Scientist: The target is a cystatin-B-like protein from Polypteridae, with this sequence: MAEVHGGWTAIKPADSNVKAICKEVRPDVEKRVGKSFEEFTPLQYTSLQKKGIDYWIKVHVGGEDSLHMKAHHSFGTFGEGTKIIIVDAKKSADELVPK

The starting design is an 88-residue minibinder: SRRLRLLREFLEDLRDFFEDHPEIEPEEIADDLEWGYDLAEKHARLFREEIRSFRRVIDERIREAKNVDEAIRVIERLDRRVERMLNQ

Structure prediction before any mutation:
Amino acid sequence: MAEVHGGWTAIKPADSNVKAICKEVRPDVEKRVGKSFEEFTPLQYTSLQKKGIDYWIKVHVGGEDSLHMKAHHSFGTFGEGTKIIIVDAKKSADELVPK
Amino acid sequence: SRRLRLLREFLEDLRDFFEDHPEIEPEEIADDLEWGYDLAEKHARLFREEIRSFRRVIDERIREAKNVDEAIRVIERLDRRVERMLNQ
Repeated sequence: MAEVHGGWTAIKPADSNVKAICKEVRPDVEKRVGKSFEEFTPLQYTSLQKKGIDYWIKVHVGGEDSLHMKAHHSFGTFGEGTKIIIVDAKKSADELVPK
Repeated sequence: SRRLRLLREFLEDLRDFFEDHPEIEPEEIADDLEWGYDLAEKHARLFREEIRSFRRVIDERIREAKNVDEAIRVIERLDRRVERMLNQ
């Protein structure tokens, strides 16, 4: 992937891979924030190569509200797993800035 | 055995996960350890027998871990036990 800011790629629109990641982690995100979302729509993301991949994803959750979330996707002989690391409550107008 | 060697490979990956993510909040450490442990158990069902004998101790240490360094120590303790089993 192309590097931009601190090794993170340029921000891209959500694609099929990121949509699948968000579907996988949605229950964990809802548990962490303590509420069920009626809308959970990935909008854009950036990624960072690690042992596996870190994703920084903007997810619209309704109205003017979005989440900025960090998820780690690992690859291995035991299969693949995705772990949510950070969930920040943001406004949809807030720029996605990886951390 | 092959199963135990695969478990060691996974534990190394889990250790690296914690090393690479110092931003994990203290209150999430136990859940993240639990997630990694459950992932290994789910995908390699036979590990249940190998680790059942120390399950209670592992669960206590998971609940007590409050930072990345303590998480790594839990992982390393399990790894050392697996290593001993491989050498029998």

How does it sit on the target?

Colleague: The structures and binding outcomes here are all computational estimates, and none has been measured. The binder lays two helices across the target's strands and nearby loops. From helix 1, F10 meets target F78, F17 rests on target H72 and I85, and D16 and D20 engage target K51 and K50. In the connecting loop, H21 hydrogen-bonds to target D54 and E23 forms a salt bridge with target K70. From helix 2, E28 and D32 pair with target R32 and K83, while W35 lies against target T82 and K83.

Scientist: What does the binder edit L39T do?

Colleague: It is expected to hurt badly. L39, in helix 2, only grazes target E80 and G81, yet with threonine the binder cannot be placed reliably. Threonine's branching near the backbone may suit the helix less well. The starting design remains the current lead.

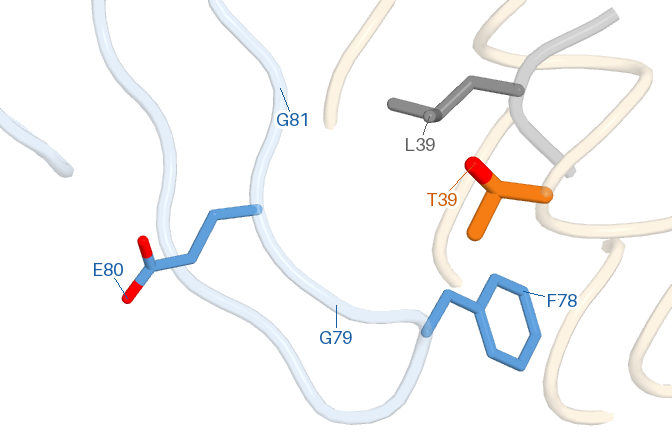
L39T overlaid on the starting pose, with the old side chain gray, the new one orange and target F78 through G81 blue. Only one of the repeated predictions is pictured each time, with dashes for its possible hydrogen bonds; a bond that most other predictions lack is treated as absent in the text.

Scientist: How about L6F/E9L/H21N/D32S?

Colleague: That variant is predicted to be neutral, so it is not kept. N21 trades the hydrogen bond to target D54 for one to H72, and S32 gives up the salt bridge to target K83. Positions 6 and 9 make little contact either way. Binder D13 gains a hydrogen bond to the backbone of target T77, so gains may offset losses.

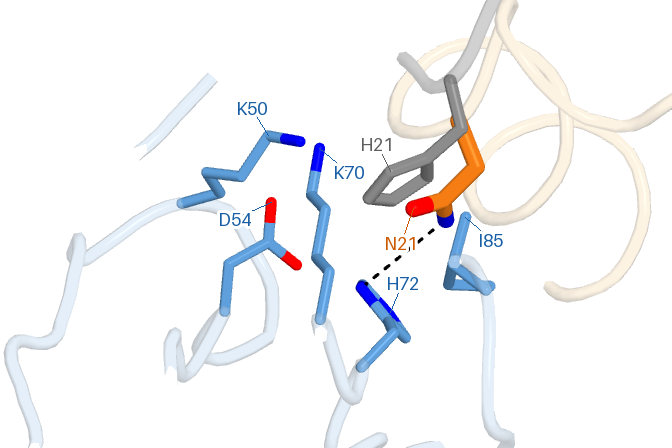
H21N beside target D54, H72 and I85.

Scientist: And E23D?

Colleague: The prediction is strongly deleterious. E23 reaches from the binder's loop to target K70 while lying against I85 and I86. Aspartate keeps the charge but is one carbon shorter, so reach may matter, though there is no dependable model of this complex to confirm it.

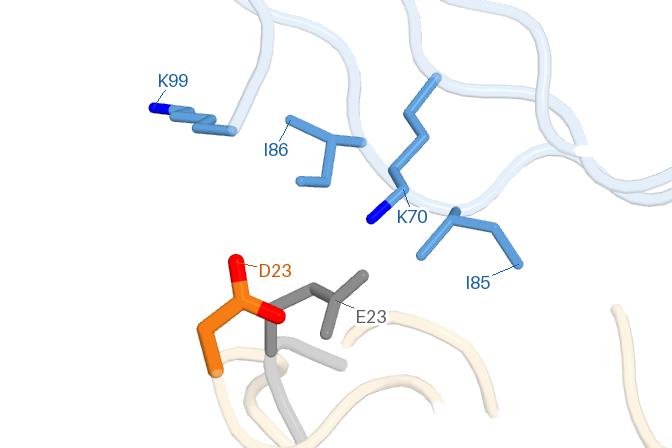
E23D with target K70, I85 and I86.

Scientist: What happens with R61I, in helix 3?

Colleague: It is expected to help greatly, and this variant becomes the current lead. Neither arginine nor isoleucine makes a consistent contact with the target, so direct contacts don't explain the gain. An effect on the binder's own fold is one possibility.

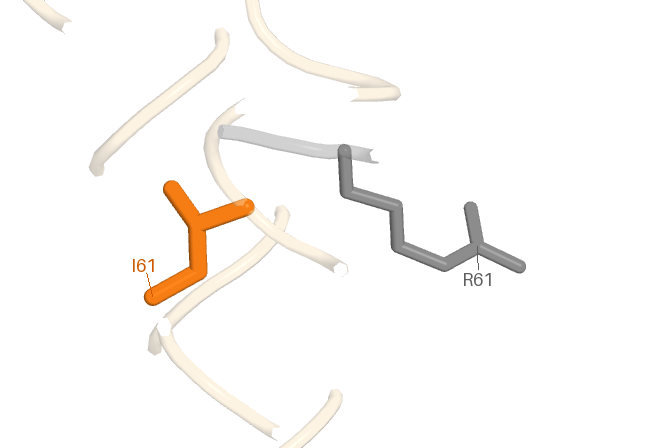
R61I, with the old binder overlaid on the new pose and no target residue near enough to draw.

Scientist: With R61I carried forward, what does H21T do?

Colleague: It is expected to hurt a great deal. Threonine stays against target H72 and I85 but loses D54, and binder E28 and H43 no longer nestle against target R32 and G79. Asparagine also lost D54 in the neutral variant, so that hydrogen bond is probably not the whole explanation.

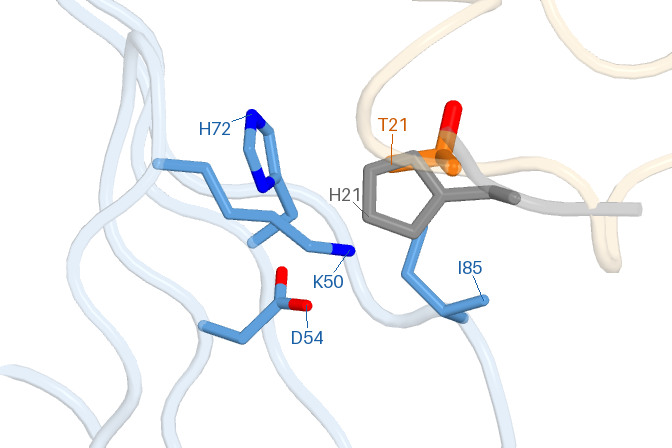
H21T among target K50, D54, H72 and I85.

Scientist: Take D13A/L14R/D32E/L39M.

Colleague: Together they are predicted to be highly deleterious, leaving the binding arrangement uncertain. Alanine cannot make D13's salt bridge to target K51, and glutamate lengthens the partner of target K83. L14R adds charge to helix 1 away from the interface contacts, while M39 stays hydrophobic. The blame can't be assigned to one edit.

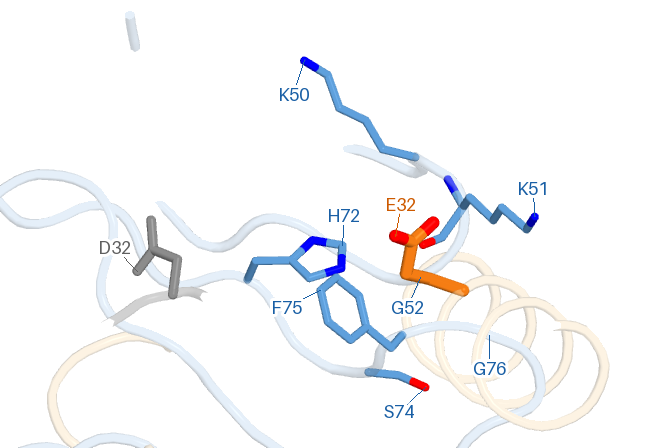
D32E overlaid on the earlier pose, with target K50, K51, H72 and S74.

Scientist: What about E12K/H21Y/L39R/H43K?

Colleague: This set is expected to hurt severely, despite new hydrogen bonds from Y21 to target H72, R39 to target S74 and G79, and K43 to target E80. K12 stays off the interface. Meanwhile binder D16, F17 and D20 lose contacts with target K51, H72 and K50, respectively, suggesting that helix 1 sits less well.

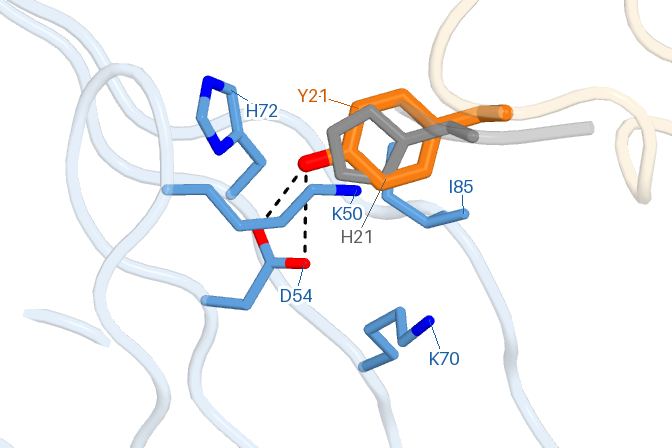
H21Y near target D54, H72 and I85.

Scientist: How does E9F/D20E/E23A/D32N fare?

Colleague: It is predicted to be deleterious. F9 settles against target T77 and F78, and E20 preserves the contacts with target K50. But A23 and N32 are uncharged, so the salt bridges to target K70 and K83 disappear. The added aromatic contact apparently doesn't make up for the losses.

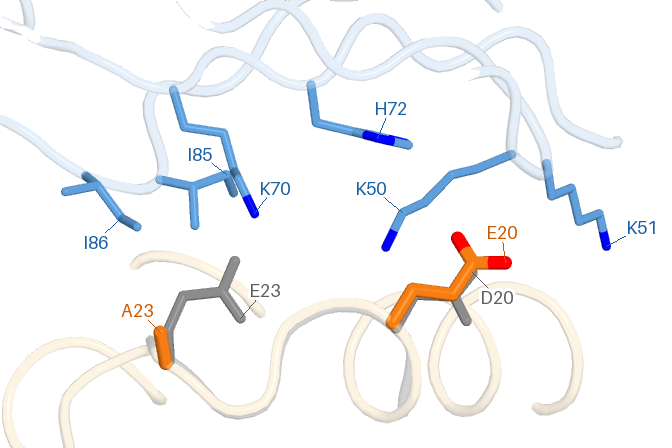
D20E and E23A with target K50, K70, I85 and I86.

Scientist: And L14I/F17W/D31H/L39Y?

Colleague: That combination is expected to hurt substantially, and it yields no trustworthy placement. F17 fits against target H72 and I85 in the current lead, whereas the other three positions touch the target lightly at most. Larger rings at 17 and 39 might be hard to accommodate.

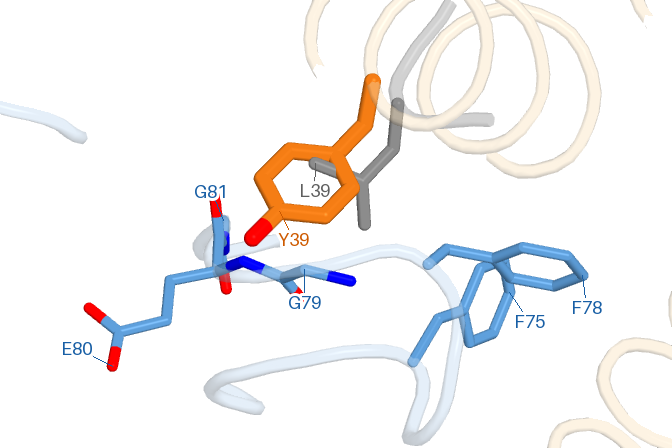
L39Y overlaid on the earlier pose, beside target F75 and F78 through G81.

Scientist: What comes of D20Q/E23I/W35Y/A40V?

Colleague: It is predicted to be very deleterious. All four original residues engage the target: D20 at K50, E23 at K70, W35 across S74 and G81 through K83, and A40 at F78. Removing two charges and reshaping two packing side chains could each cost something, but the new contacts can't be modelled with confidence.

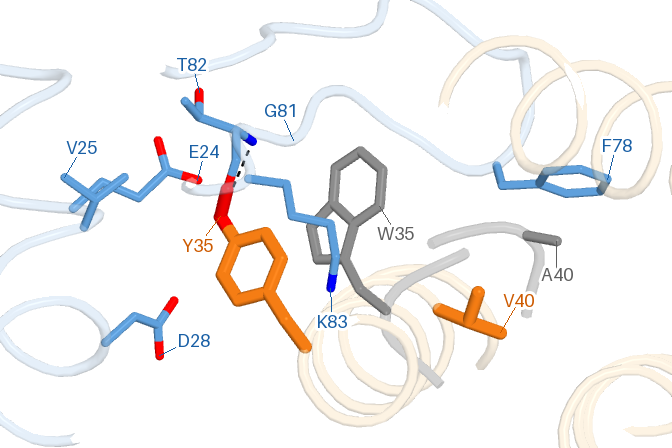
W35Y and A40V with target F78, G81, T82 and K83.

Scientist: Consider F17H/E28W/W35N/L39F.

Colleague: Those edits are expected to hurt heavily. H17 leaves target H72 and I85 for K83, W28 touches target R32 without a salt bridge, and the small N35 loses nearly all of tryptophan's broad contact. F39 lies more fully against target G79 through G81, which seems too little compensation.

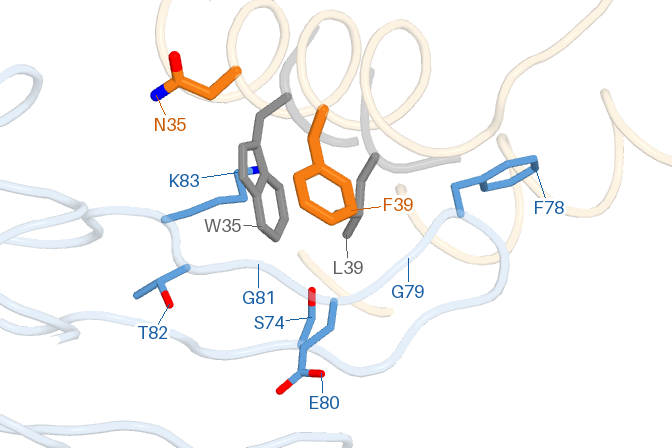
L39F and W35N with target S74 and F78 through K83.

Scientist: What does L39Y do alone?

Colleague: By itself it is predicted to be strongly deleterious. Tyrosine adds hydrogen bonds to the backbone of target E80 and G81, but binder H43 loses its packing against target G79, as does binder E28 against target R32. The rigid ring may gain local contacts at the expense of the wider fit.

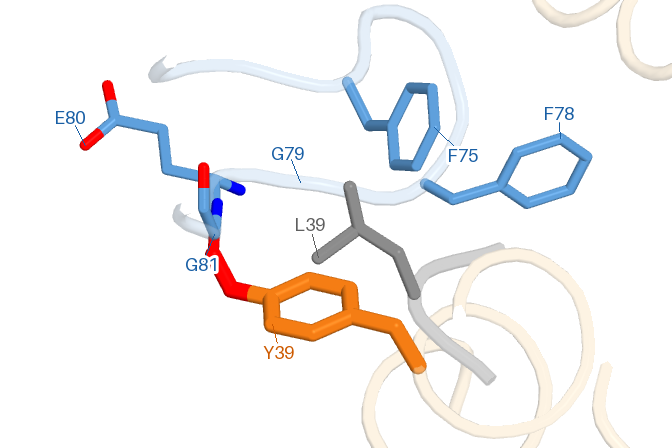
L39Y next to target F78, G79, E80 and G81.

Scientist: And L39G?

Colleague: Glycine is also expected to hurt badly. Leucine's light contact vanishes, the binder shifts, and its A40 comes away from target F78. A side chain here may help seat helix 2, and glycine tends to destabilize helices.

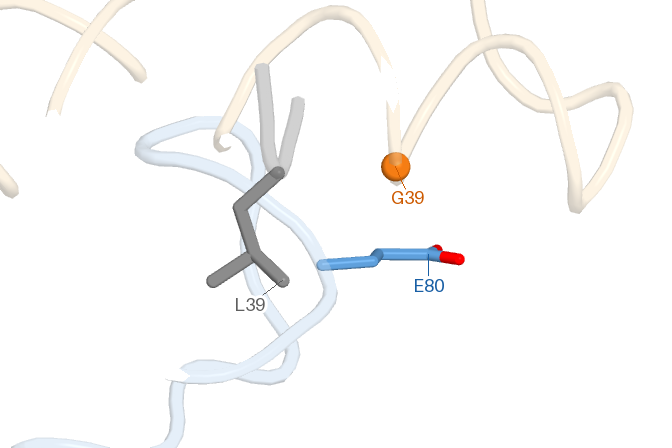
L39G and target E80, with the old binder overlaid on the new pose.

Scientist: How about F17M/E23A/D32S/L39N?

Colleague: The effect is predicted to be severely deleterious. M17 moves from target H72 and I85 to K83, A23 loses target K70, and S32 holds target K83 by a hydrogen bond instead of a salt bridge. N39 only brushes the target. Aromatic packing and charge pairing go together, so their costs can't be separated.

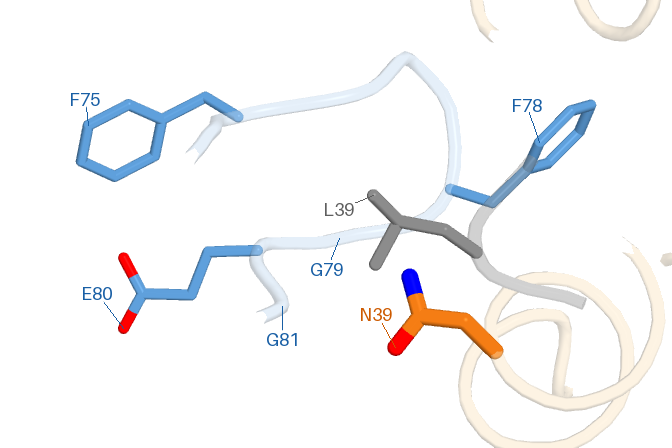
L39N beside target F75 and F78 through G81.

Scientist: What about E28K?

Colleague: That edit is expected to hurt a lot. Glutamate in helix 2 forms a salt bridge with target R32, while lysine puts a positive charge beside that positive arginine. Attraction turning into repulsion is the likely cause.

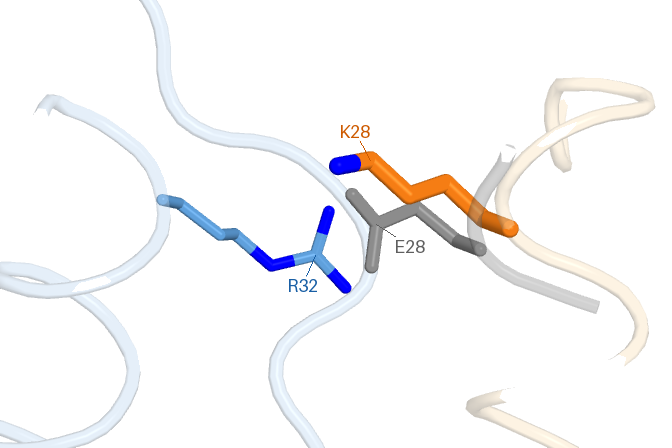
E28K with target R32.

Scientist: And E9K/F17L/W35Q/L39I?

Colleague: This variant is predicted to be highly deleterious, and where it would sit is unclear. It removes the rings that cover target H72 and I85 and the patch around target T82. That seems a plausible cause, though the edits at the lightly contacting positions 9 and 39 could contribute.

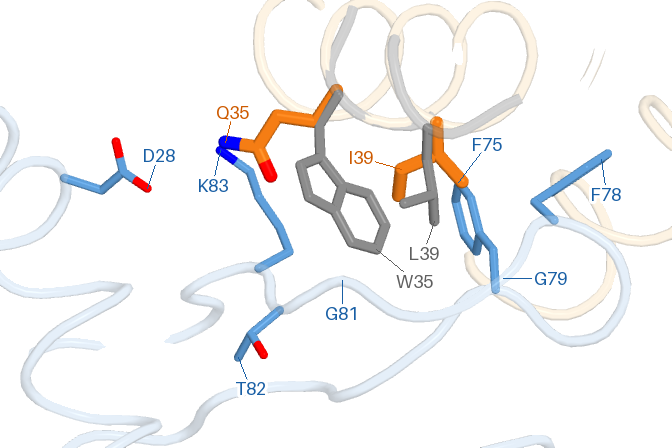
W35Q and L39I overlaid on the earlier pose, with target F78, G81, T82 and K83.

Scientist: What does D13M/D16E/F17L/D32R do?

Colleague: It is expected to hurt. M13 finds target F78, but positions 13 and 16 both lose their salt bridges to target K51, and L17 loses target H72 and I85. Binder R32 hydrogen-bonds to the backbone of target I84 and I85, yet it gives up the charge pairing with K83 and approaches the target's own R32, which probably repels it.

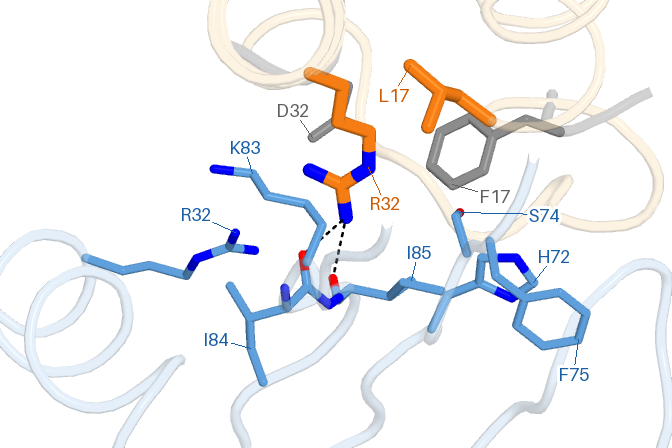
D32R and F17L with target R32, H72, K83, I84 and I85.

Scientist: How does A40S compare with the current lead?

Colleague: It is predicted to be sharply deleterious. Alanine's methyl group, on helix 2, sits against target F78. A polar hydroxyl may be a poor neighbor for that ring, although the serine variant's placement is too uncertain to show this.

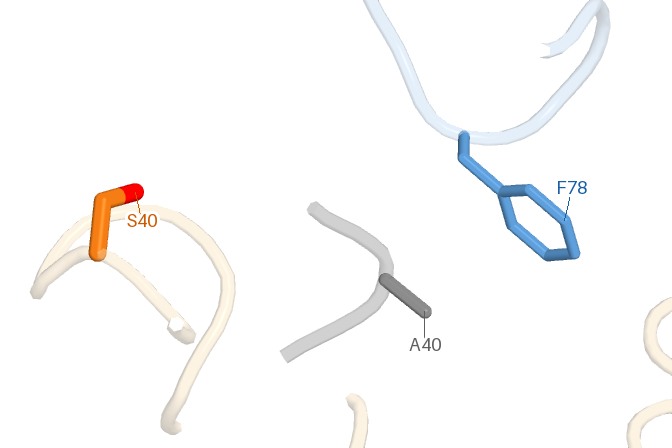
A40S overlaid on the earlier pose, beside target F78.

Scientist: And D13T/D31S/G36K/L39M?

Colleague: This set is expected to help greatly, and it becomes the current lead. On helix 2, S31 gains a hydrogen bond to target K83, K36 reaches target S74 where glycine made no lasting contact, and M39 lies against target G79 and E80, which leucine only skimmed. Binder E9 now hydrogen-bonds to target T77, and binder A40 makes a backbone hydrogen bond with target F78. T13 gives up aspartate's links to target K51 and T77, and binder D32 keeps its salt bridge to K83 but not its packing. A closer fit around the target loop may explain the gain. No single edit earns the credit, and L39M also appeared in a highly deleterious variant.

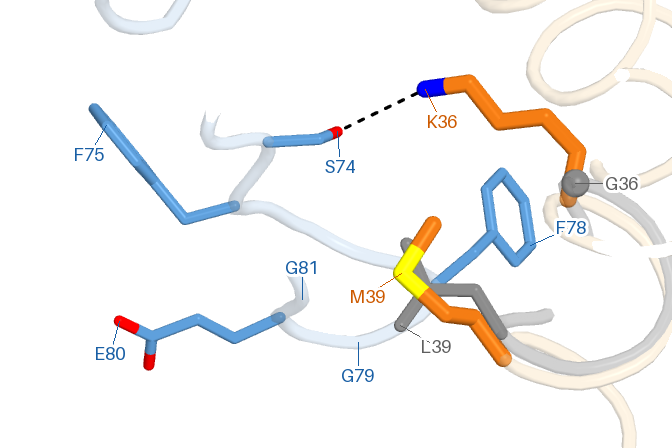
L39M and G36K with target S74, F78, G79 and E80.

Scientist: Which design is best overall?

Colleague: The one carrying D13T/D31S/G36K/L39M/R61I, which is predicted to be far better than the start and has a confidently modelled interface: SRRLRLLREFLETLRDFFEDHPEIEPEEIASDLEWKYDMAEKHARLFREEIRSFRRVIDEIIREAKNVDEAIRVIERLDRRVERMLNQ

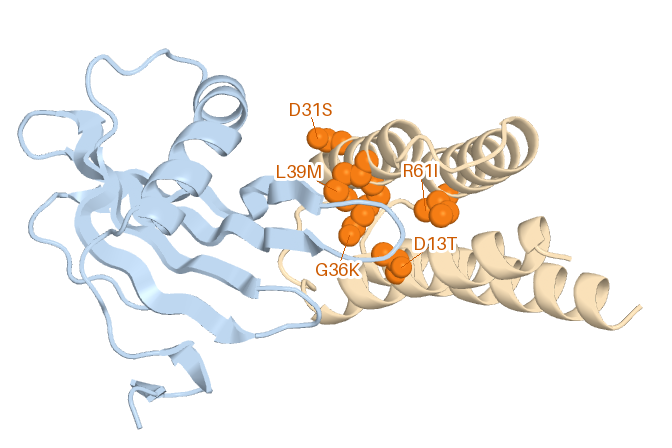
The whole final complex, with the target pale blue, the binder pale orange and side chains changed from the start as orange spheres.

Scientist: So what does this target want from a binder?

Colleague: The predictions favor acidic side chains facing its positive charges: binder D16 at target K51, E28 at R32, and a full-length glutamate at 23 for K70. Binder D32 pairs with K83, though one neutral variant does without it. They also favor rings over the strands, with binder F17 and H21 on target H72 and I85, and binder W35 around target T82.

Target F78 is best surrounded by nonpolar groups, here binder L6, F10, A40 and F54. Along helix 2, the favored combination has S31 and K36 for hydrogen bonds and a flexible, hydrophobic M39. Away from the interface, isoleucine is preferred to arginine at binder position 61.

The predictions argue against reversing the charge at 28, shortening 23, placing threonine at 21 or serine at 40, and using glycine, threonine or tyrosine at 39. Extra hydrogen bonds are no guarantee of better predicted binding when established contacts are lost elsewhere.